Q: The target is a histidine kinase/HSP90-like ATPase domain-containing protein from Streptomyces.

Target sequence: MSEARSWASDFLCGLSRMHPPASSDAHDDVLLVVSALSSNAFAFAPGPFTLTLGSTLSGRVHVALTDTNPTEPRPRPFDLNGCGGLGWHLINALAEQTIIGPEVDGKTVHTFLPW

Starting antibody Fv, numbered sequentially along each chain: VH: EVQLVQSGPELKKPGASVKVSCKASGYLFAFYRINWVRQAPGQGLEWMGWIRGFRDKLTYADDFKGRFVFSLDTSVSTAYLQISSLKAEDTAVYYCERMQESDNWGQGTLVTVSS VL: DIQVTQSPSSLSASVGDRVTITCITSTDIFNALNWYQQKPGKVPKLLISGASTLEPGVPSRFSGSGSGTDFTLTISSLQPEDVATYYCLQHWLSPLTFGQGTKVEIK

Predicted complex (target, then binder):
Amino acid sequence: MSEARSWASDFLCGLSRMHPPASSDAHDDVLLVVSALSSNAFAFAPGPFTLTLGSTLSGRVHVALTDTNPTEPRPRPFDLNGCGGLGWHLINALAEQTIIGPEVDGKTVHTFLPW
Amino acid sequence: EVQLVQSGPELKKPGASVKVSCKASGYLFAFYRINWVRQAPGQGLEWMGWIRGFRDKLTYADDFKGRFVFSLDTSVSTAYLQISSLKAEDTAVYYCERMQESDNWGQGTLVTVSS
Amino acid sequence: DIQVTQSPSSLSASVGDRVTITCITSTDIFNALNWYQQKPGKVPKLLISGASTLEPGVPSRFSGSGSGTDFTLTISSLQPEDVATYYCLQHWLSPLTFGQGTKVEIK
Repeated sequence: MSEARSWASDFLCGLSRMHPPASSDAHDDVLLVVSALSSNAFAFAPGPFTLTLGSTLSGRVHVALTDTNPTEPRPRPFDLNGCGGLGWHLINALAEQTIIGPEVDGKTVHTFLPW
Repeated sequence: EVQLVQSGPELKKPGASVKVSCKASGYLFAFYRINWVRQAPGQGLEWMGWIRGFRDKLTYADDFKGRFVFSLDTSVSTAYLQISSLKAEDTAVYYCERMQESDNWGQGTLVTVSS
Repeated sequence: DIQVTQSPSSLSASVGDRVTITCITSTDIFNALNWYQQKPGKVPKLLISGASTLEPGVPSRFSGSGSGTDFTLTISSLQPEDVATYYCLQHWLSPLTFGQGTKVEIK
């Protein structure tokens, strides 16, 4: 969890030097999506997950997470004990595009965020 | 269950203004984009842009920058489309739509601009 | 902006015919293409998301294929209730772009 966020931060610092983000929120929004995707994988998918970060030709940040649960993500009811169930709502709010790719033993969630 | 319920048909004279409402229910309203789509009589679908409460974001398609204004009232989960200085060519059905997670359309609002 | 060219603009076919509608985009959009059906006097209805994913409740005679720039909606056996206008939508990048529509009629 914290390792994924740390690696993402390092990538984004490097990207910022080459391609500064258009808005002050962009860096933190990518980190929020990384955290939300990682938390969902820990909560709902057995086994390891793979996190991939890159940039697209259109200048967006691509965050992809591959896990071992083939079930498509679903929104959960809001949890009265806190922000439980907000992960997918946050991903949908922050990503310009979300694509679910099937895998043999799981799925890949592709997100594309403005930069 | 996600629902989008639009205000009723409008008959206006050229030069007037109109405000179409789209009341949403069944989801976390502020987290999801509301798209506006126009369909002139006998014509195809035309994407006008979207608005989202979270981080106060919106986008207009180029042809709709100016007289067309999107707004929200998150306290009543309602999106608005305001068209000023109405022209006969603004005669169309205007749809609100939520595309993320599930695809949900309002029933459409016919705006007729006639002298 | 991403241009979307949908063809044909209209077609007429018999019940039971195989019908094919295409959308071609000006740039690679991965699989970010939806297909909608709009029956006369009704709101649009999503049939296919992600180029090939059939939406719940949509009859299995509808299928979508393609990726990148070339996309196809197929109706394997046209039925009377399929009389409608069909639209594709690219949602890879803003501005989002609808195809111009394909009006499908029964002979």

A: All structures and binding outcomes here are computed, not measured.

Q: In the first trial, is there any predicted binding penalty from VH R52Q?

A: None; the prediction is a gain, making this the reference. Like arginine, glutamine in this CDR-H2 position rests against target Ala93 and hydrogen-bonds to its backbone. VH Lys57 now also bonds to the backbone of target Ala93 and Leu94, perhaps because a smaller, uncharged neighbour lets it approach.

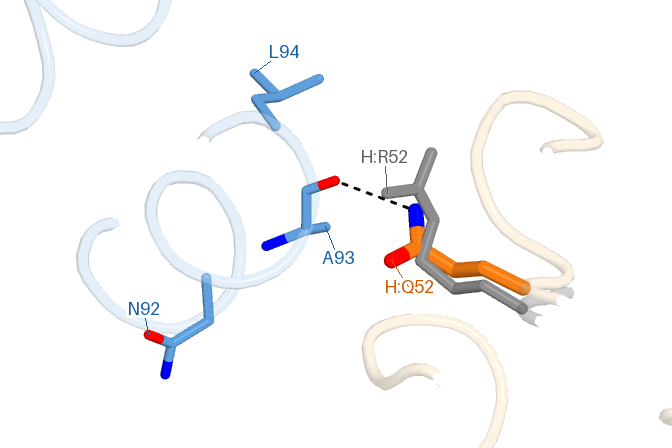
VH R52Q beside target Asn92, Ala93 and Leu94, with the old side chain gray, the new one orange and target residues blue. Here and below, any dashes link polar atoms that lie close in one sampled model; the text counts only contacts that most of the models share.

Q: What's the predicted effect of VH E101D with VL H91F and P95V?

A: Positive, and all three carry forward. In CDR-H3, the shorter VH Asp101 keeps hydrogen bonds to target Trp88 and Asn92, with less packing. In CDR-L3, VL Phe91 gives up a bond to target Gln97, and VL position 95 still makes no lasting contact. Nearby, VL Leu93 gains contacts with target Glu96, Gln97 and Phe112. That may outweigh the lost bonds, but no single substitution can take the credit.

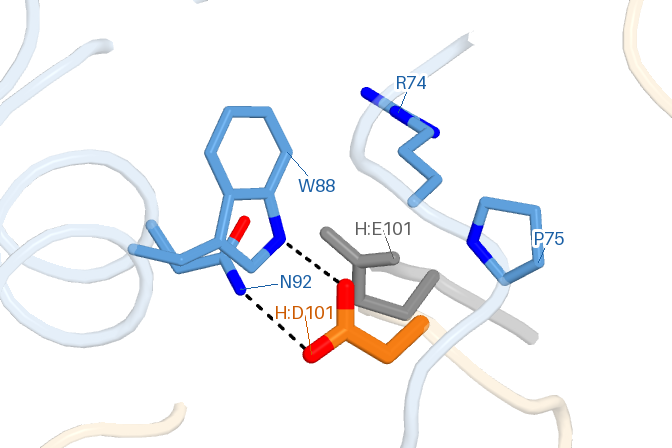
VH E101D with target Arg74, Pro75, Trp88 and Asn92.

Q: Do VH F31I and Y32W with VL F30L make a weaker predicted binder?

A: Yes, a weaker one. In CDR-H1, VH Phe31 covers the helical target residues His89, Leu90 and Ala93, while isoleucine reaches only His89. Tryptophan loses the packing and hydrogen bonds that VH Tyr32 makes with target His89 and Asn92. VL Leu30 still meets target Ile99, so the VH changes are the likelier cause.

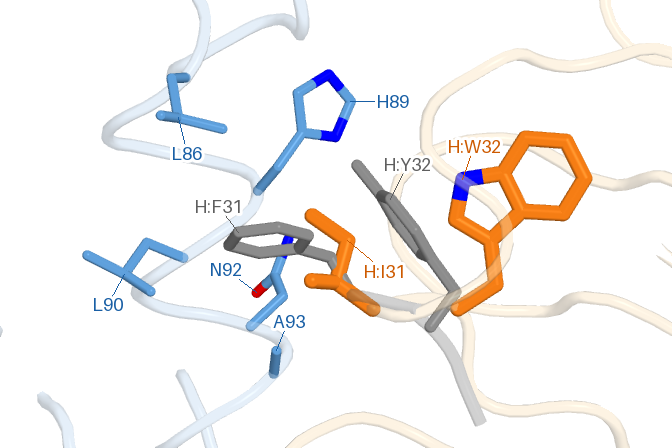
VH F31I and Y32W with target Leu86, His89, Leu90, Asn92 and Ala93.

Q: I need predicted binding at least as good as the reference's. Does VH Q52R clear that bar?

A: No, it falls short. Arginine keeps glutamine's contacts with target Ala93, but VH Phe31 and Lys57 both lose theirs with that residue. This supports the idea that position 52 acts through its neighbours.

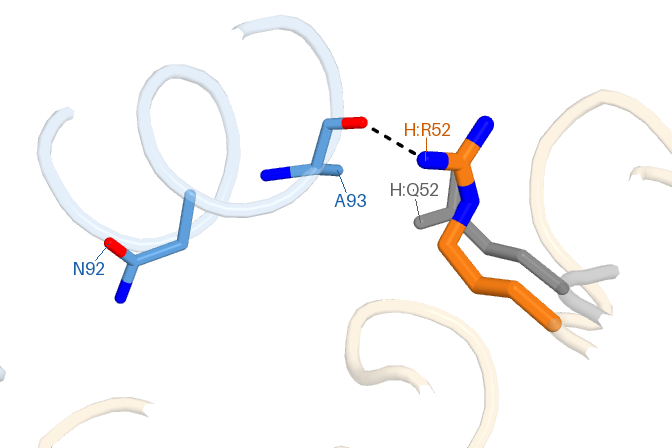
VH Q52R with target Asn92 and Ala93.

Q: Does VH R33Y help or hurt?

A: It is predicted to hurt. VH Arg33, in CDR-H1, hydrogen-bonds to the backbone of target Asn92 and Ala95, whereas tyrosine only grazes target Ala95 and Glu96. A flexible arginine with several hydrogen-bond donors probably suits these backbone carbonyls better than a rigid ring.

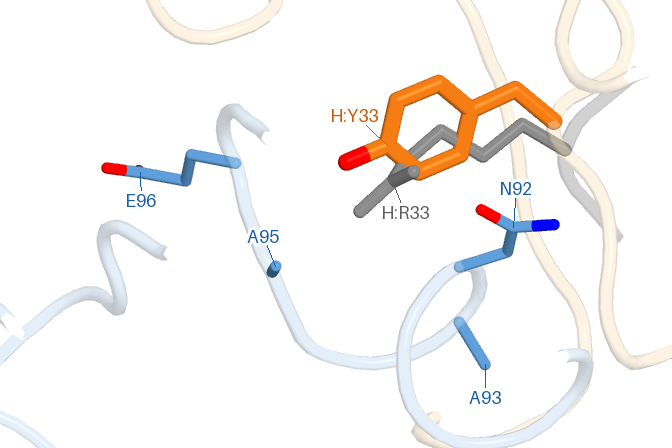
VH R33Y with target Asn92, Ala93, Ala95 and Glu96.

Q: Does predicted binding survive VH F31H and Q100E with VL L93N intact?

A: No, it weakens sharply, and no reliable bound arrangement emerges. Two hydrophobic contact residues turn polar, and glutamate cannot normally donate the hydrogen bond that VH Gln100 gives the backbone of target Asn92. Any of these could contribute.

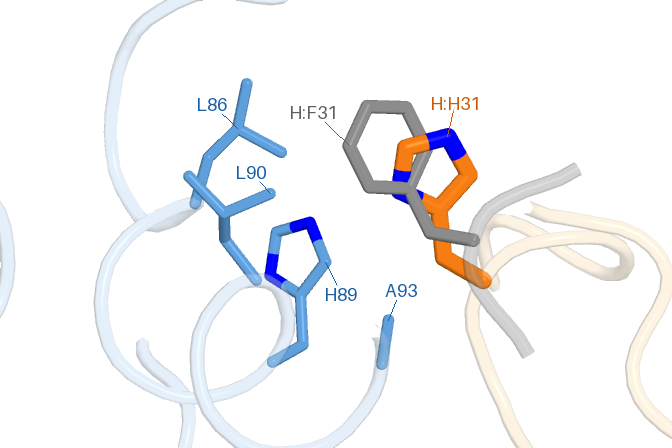
VH F31H with target Leu86, His89, Leu90 and Ala93.

Q: Any predicted penalty from VH F31L with R33Y?

A: Yes, a large one. VH Tyr33 again loses the backbone bonds, VH Leu31 holds only target Ala93, and VH Tyr32 lets go of target Asn92. The result is worse than R33Y alone, so leucine appears to be a poor stand-in for the broad phenyl ring.

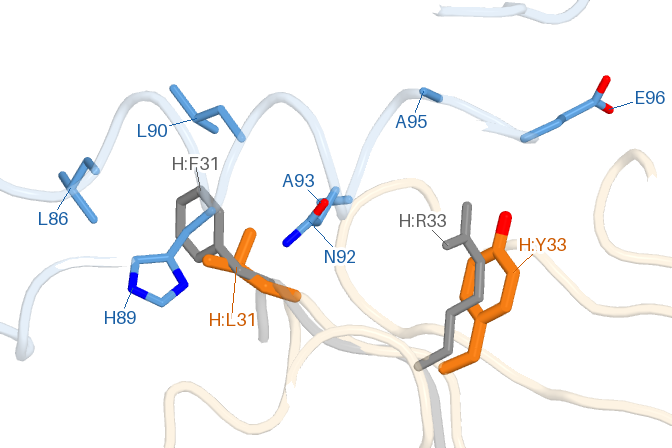
VH F31L and R33Y with target Leu86, His89, Leu90, Asn92, Ala93, Ala95 and Glu96.

Q: What's the predicted effect of VH L28P with VL A32V?

A: Positive, and this becomes the reference. VH Pro28, in CDR-H1, keeps leucine's contacts with target Phe78 and His89. In CDR-L1, VL Ala32 only brushes target Gln97, while the larger valine sits against both Gln97 and Ile99 on a target strand, although VL Phe30 loses its hold on Ile99. Better filling of that space is a plausible explanation, but neither substitution is tried alone.

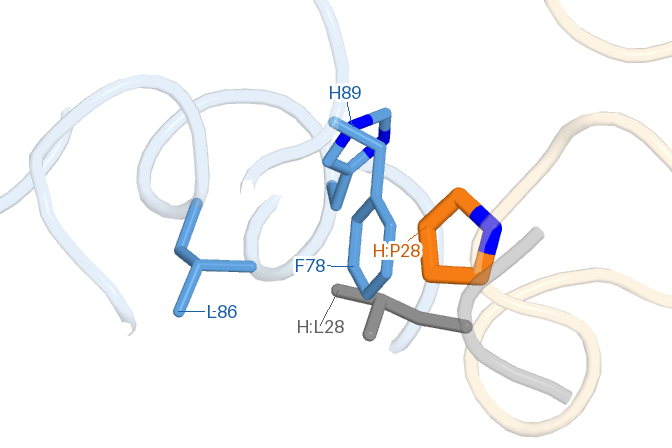
VH L28P with target Phe78, Leu86 and His89.

Q: Might VH P28L with D101E weaken predicted binding?

A: It comes out roughly equivalent, so the reference stays. VH Leu28 keeps target His89 but loses Phe78. VH Glu101 keeps its contact with target Pro75 and its bond to Asn92, trading the Trp88 bond for packing on Asn92. Undoing both earlier substitutions costs little, which suggests the VL changes mattered more to those gains.

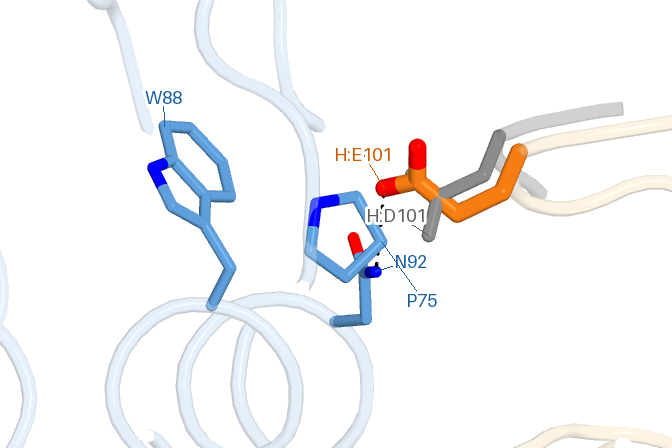
VH D101E with target Pro75, Trp88 and Asn92.

Q: Does VL F91Y at least match the reference?

A: Yes, predicted binding is about level, though the reference keeps phenylalanine. Either ring only skims target Gln97, and the added hydroxyl finds no target partner.

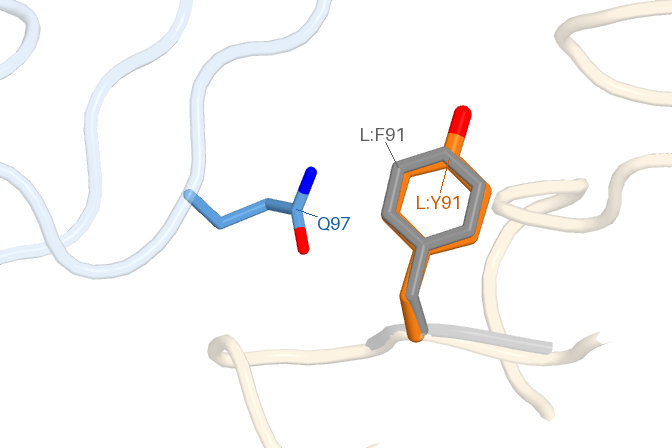
VL F91Y with target Gln97.

Q: Do VH P28D and F54L with VL S94T help or hurt?

A: They hurt, by prediction. VH Asp28 loses target Phe78 and scarcely meets His89. In CDR-H2, VH Phe54 spans target Leu90, Ala93 and Leu94, but leucine reaches only Ala93. VL Thr94 leans on target Glu96 without serine's hydrogen bonds to its backbone. All three give something up, so the cost cannot be assigned to one.

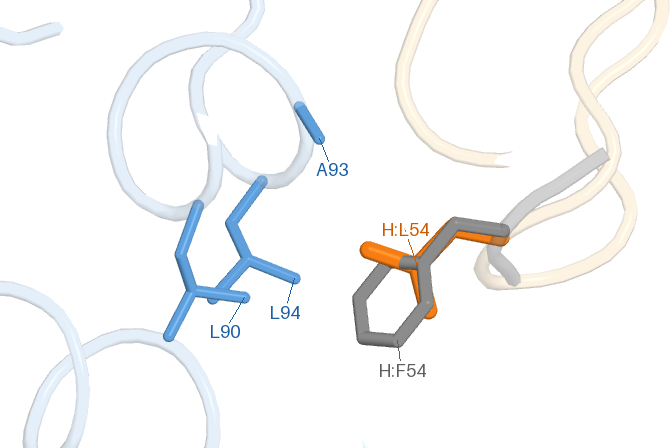
VH F54L with target Leu90, Ala93 and Leu94.

Q: Does predicted binding come through VH F31L and F54W with VL F91R intact?

A: No, it drops steeply. VH Leu31 makes only glancing contacts. VH Trp54 keeps target Leu94 and reaches Asp29 and Leu32, but leaves Leu90 and Ala93. VL Arg91, like phenylalanine, hardly engages target Gln97. The likely problem is that neither VH position now covers target Leu90 and Ala93.

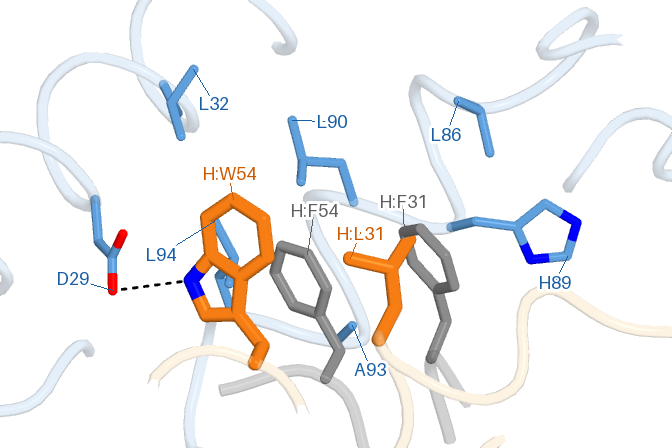
VH F31L and F54W with target Asp29, Leu32, Leu86, His89, Leu90, Ala93 and Leu94.

Q: Is there a predicted penalty for VH P28N and Q52W with VL V32N?

A: Yes, a severe one, and the complex cannot be placed with confidence. Asparagine replaces two nonpolar contact residues, and tryptophan may crowd the space beside target Ala93. Without a dependable structure, these remain guesses.

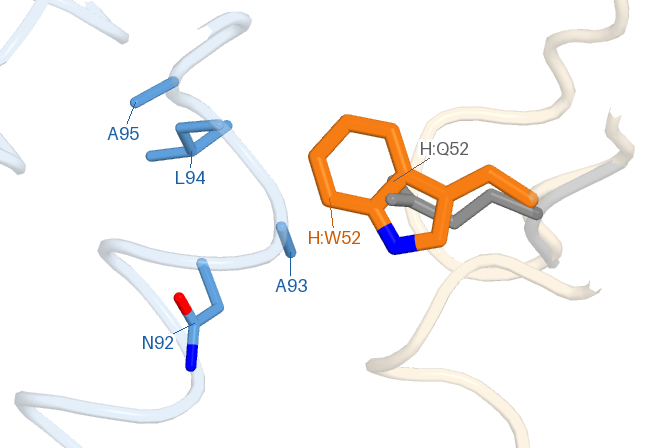
VH Q52W, laid onto the reference's pose, with target Asn92, Ala93, Leu94 and Ala95.

Q: How do VH F31Y and VL L93F affect predicted binding?

A: Negatively. VH Tyr31 keeps phenylalanine's contacts and adds target Leu86. VL Phe93 keeps leucine's contacts with target Arg60, Glu96 and Phe112, and its backbone bond to Gln97. However, VL Val32 loses target Ile99 and VL Trp92 loses target Phe112, so the larger ring at VL 93 may be displacing its neighbours.

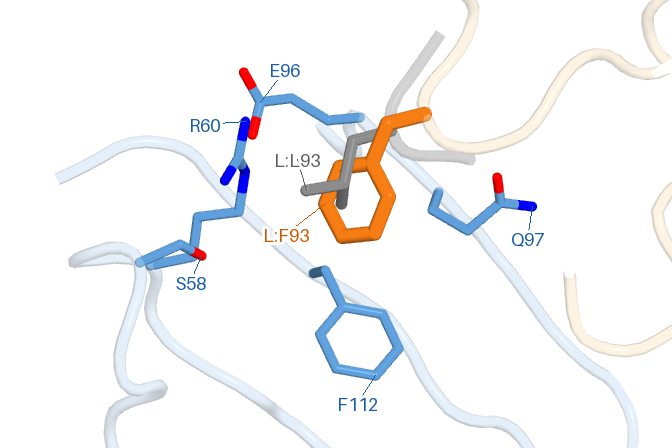
VL L93F with target Ser58, Arg60, Glu96, Gln97 and Phe112.

Q: Would VH Y32N with VL L93F give a weaker predicted binder?

A: Yes, weaker. VL Phe93 again retains its contacts. VH Asn32 still bonds to target His89, but loses tyrosine's packing and its bond to target Asn92. VH Gln100 and Asp101 lose their hydrogen bonds too, suggesting that the tyrosine helps organize this polar cluster, though VL Phe93 may share the cost.

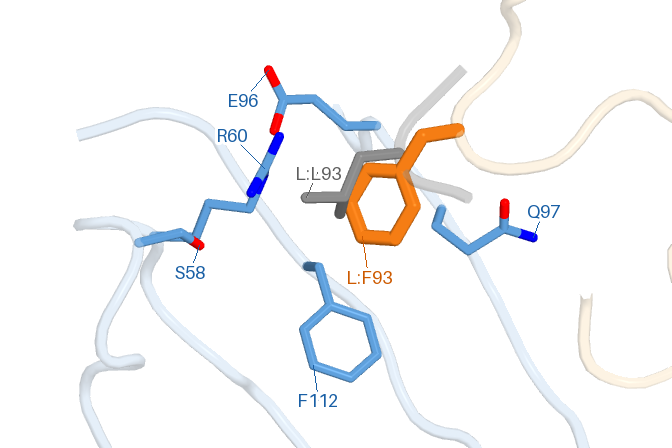
VL L93F with target Ser58, Arg60, Glu96, Gln97 and Phe112.

Q: Does VL L93Q meet the reference's standard?

A: No, its predicted binding falls below it. The backbone bond to target Gln97 persists, but the side chain's packing against target Arg60, Glu96 and Phe112 disappears. Despite the charges nearby, this spot seems to favor a nonpolar side chain, probably lying against Phe112 and the carbon stems of the other two.

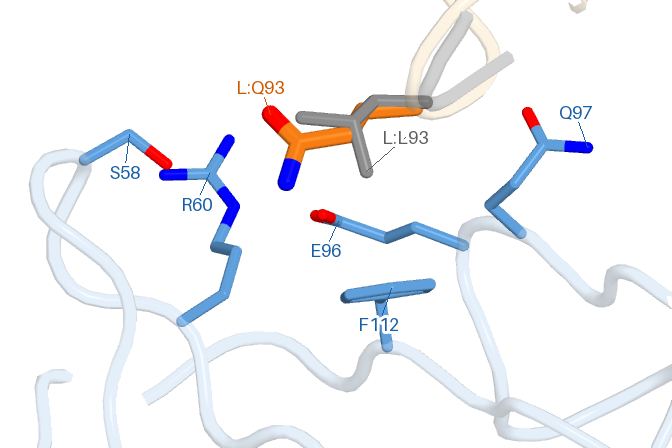
VL L93Q with target Ser58, Arg60, Glu96, Gln97 and Phe112.

Q: Do VH F31Y and K57R with VL F30I help or hurt?

A: Neither, as predicted, so the reference stands. VH Tyr31 covers the same residues as phenylalanine, and VL position 30 stays marginal to target Ile99. VH Arg57 keeps lysine's backbone bonds and adds packing on target Leu94 and a salt bridge to target Asp29, with no net gain. The apparent tolerance of VH Tyr31 points to VL Phe93 as the trouble in their earlier pairing.

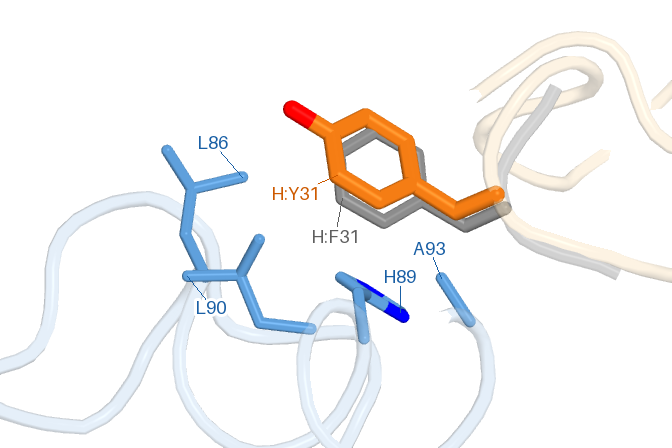
VH F31Y with target Leu86, His89, Leu90 and Ala93.

Q: Does predicted binding survive VH P28V and F31L with VL W92Y?

A: No, it weakens greatly. VH Val28 and Leu31 both contact target Phe78, abandoning the helix around His89, and VH Tyr32 loses target Asn92. VL Tyr92 keeps target Gln97 but lacks tryptophan's reach to Phe112. Every variant with VH Leu31 fares very poorly, though each carries other substitutions.

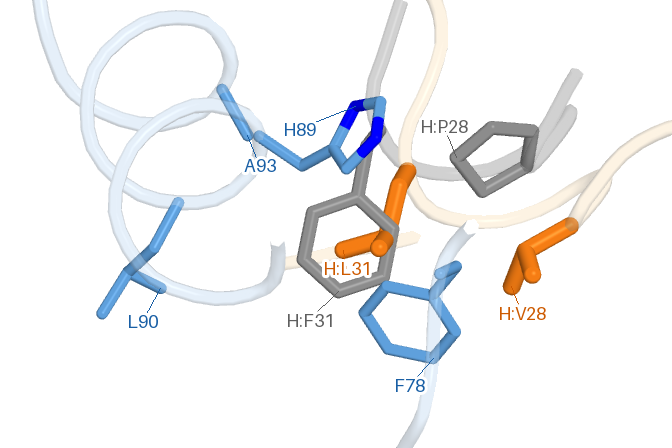
VH F31L and P28V with target Phe78, His89, Leu90 and Ala93.

Q: Which design is best overall?

A: The reference from trial 8, predicted to bind far better than the start, with a confidently modelled interface. It carries VH L28P, R52Q and E101D, and VL A32V, H91F and P95V.

Its sequence: VH: EVQLVQSGPELKKPGASVKVSCKASGYPFAFYRINWVRQAPGQGLEWMGWIQGFRDKLTYADDFKGRFVFSLDTSVSTAYLQISSLKAEDTAVYYCERMQDSDNWGQGTLVTVSS VL: DIQVTQSPSSLSASVGDRVTITCITSTDIFNVLNWYQQKPGKVPKLLISGASTLEPGVPSRFSGSGSGTDFTLTISSLQPEDVATYYCLQFWLSVLTFGQGTKVEIK

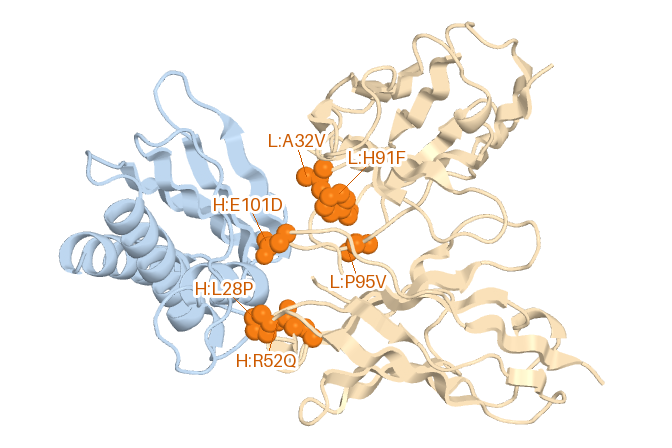
The whole final complex, with the target pale blue, the binder pale orange and side chains that differ from the start as orange spheres.

Q: What does this target want from a binder?

A: The predictions favor aromatic cover over the target helix from His89 to Leu94: phenylalanine or tyrosine at VH 31, tyrosine at VH 32 and phenylalanine at VH 54. Around them, they favor hydrogen-bond donors to the target backbone from Asn92 to Ala95: VH Arg33, Gln52, Gln100 and lysine or arginine at VH 57. Either acid serves at VH 101 beside target Asn92, and VH Arg55 pairs with target Asp29 in the best design.

Over the target strands, they favor nonpolar packing from VL Val32, Trp92 and Leu93, with VL Ser94 bonding to the backbone of target Glu96. VH 28 accepts proline or leucine, and VL 30 and 91 appear to tolerate conservative changes.

The clearest things to avoid are VH Arg52, Tyr33 and Leu31, and VL Gln93. Replacing VH Tyr32 or Phe54, or enlarging VL Leu93, also looks unfavorable, though that evidence comes only from combined substitutions.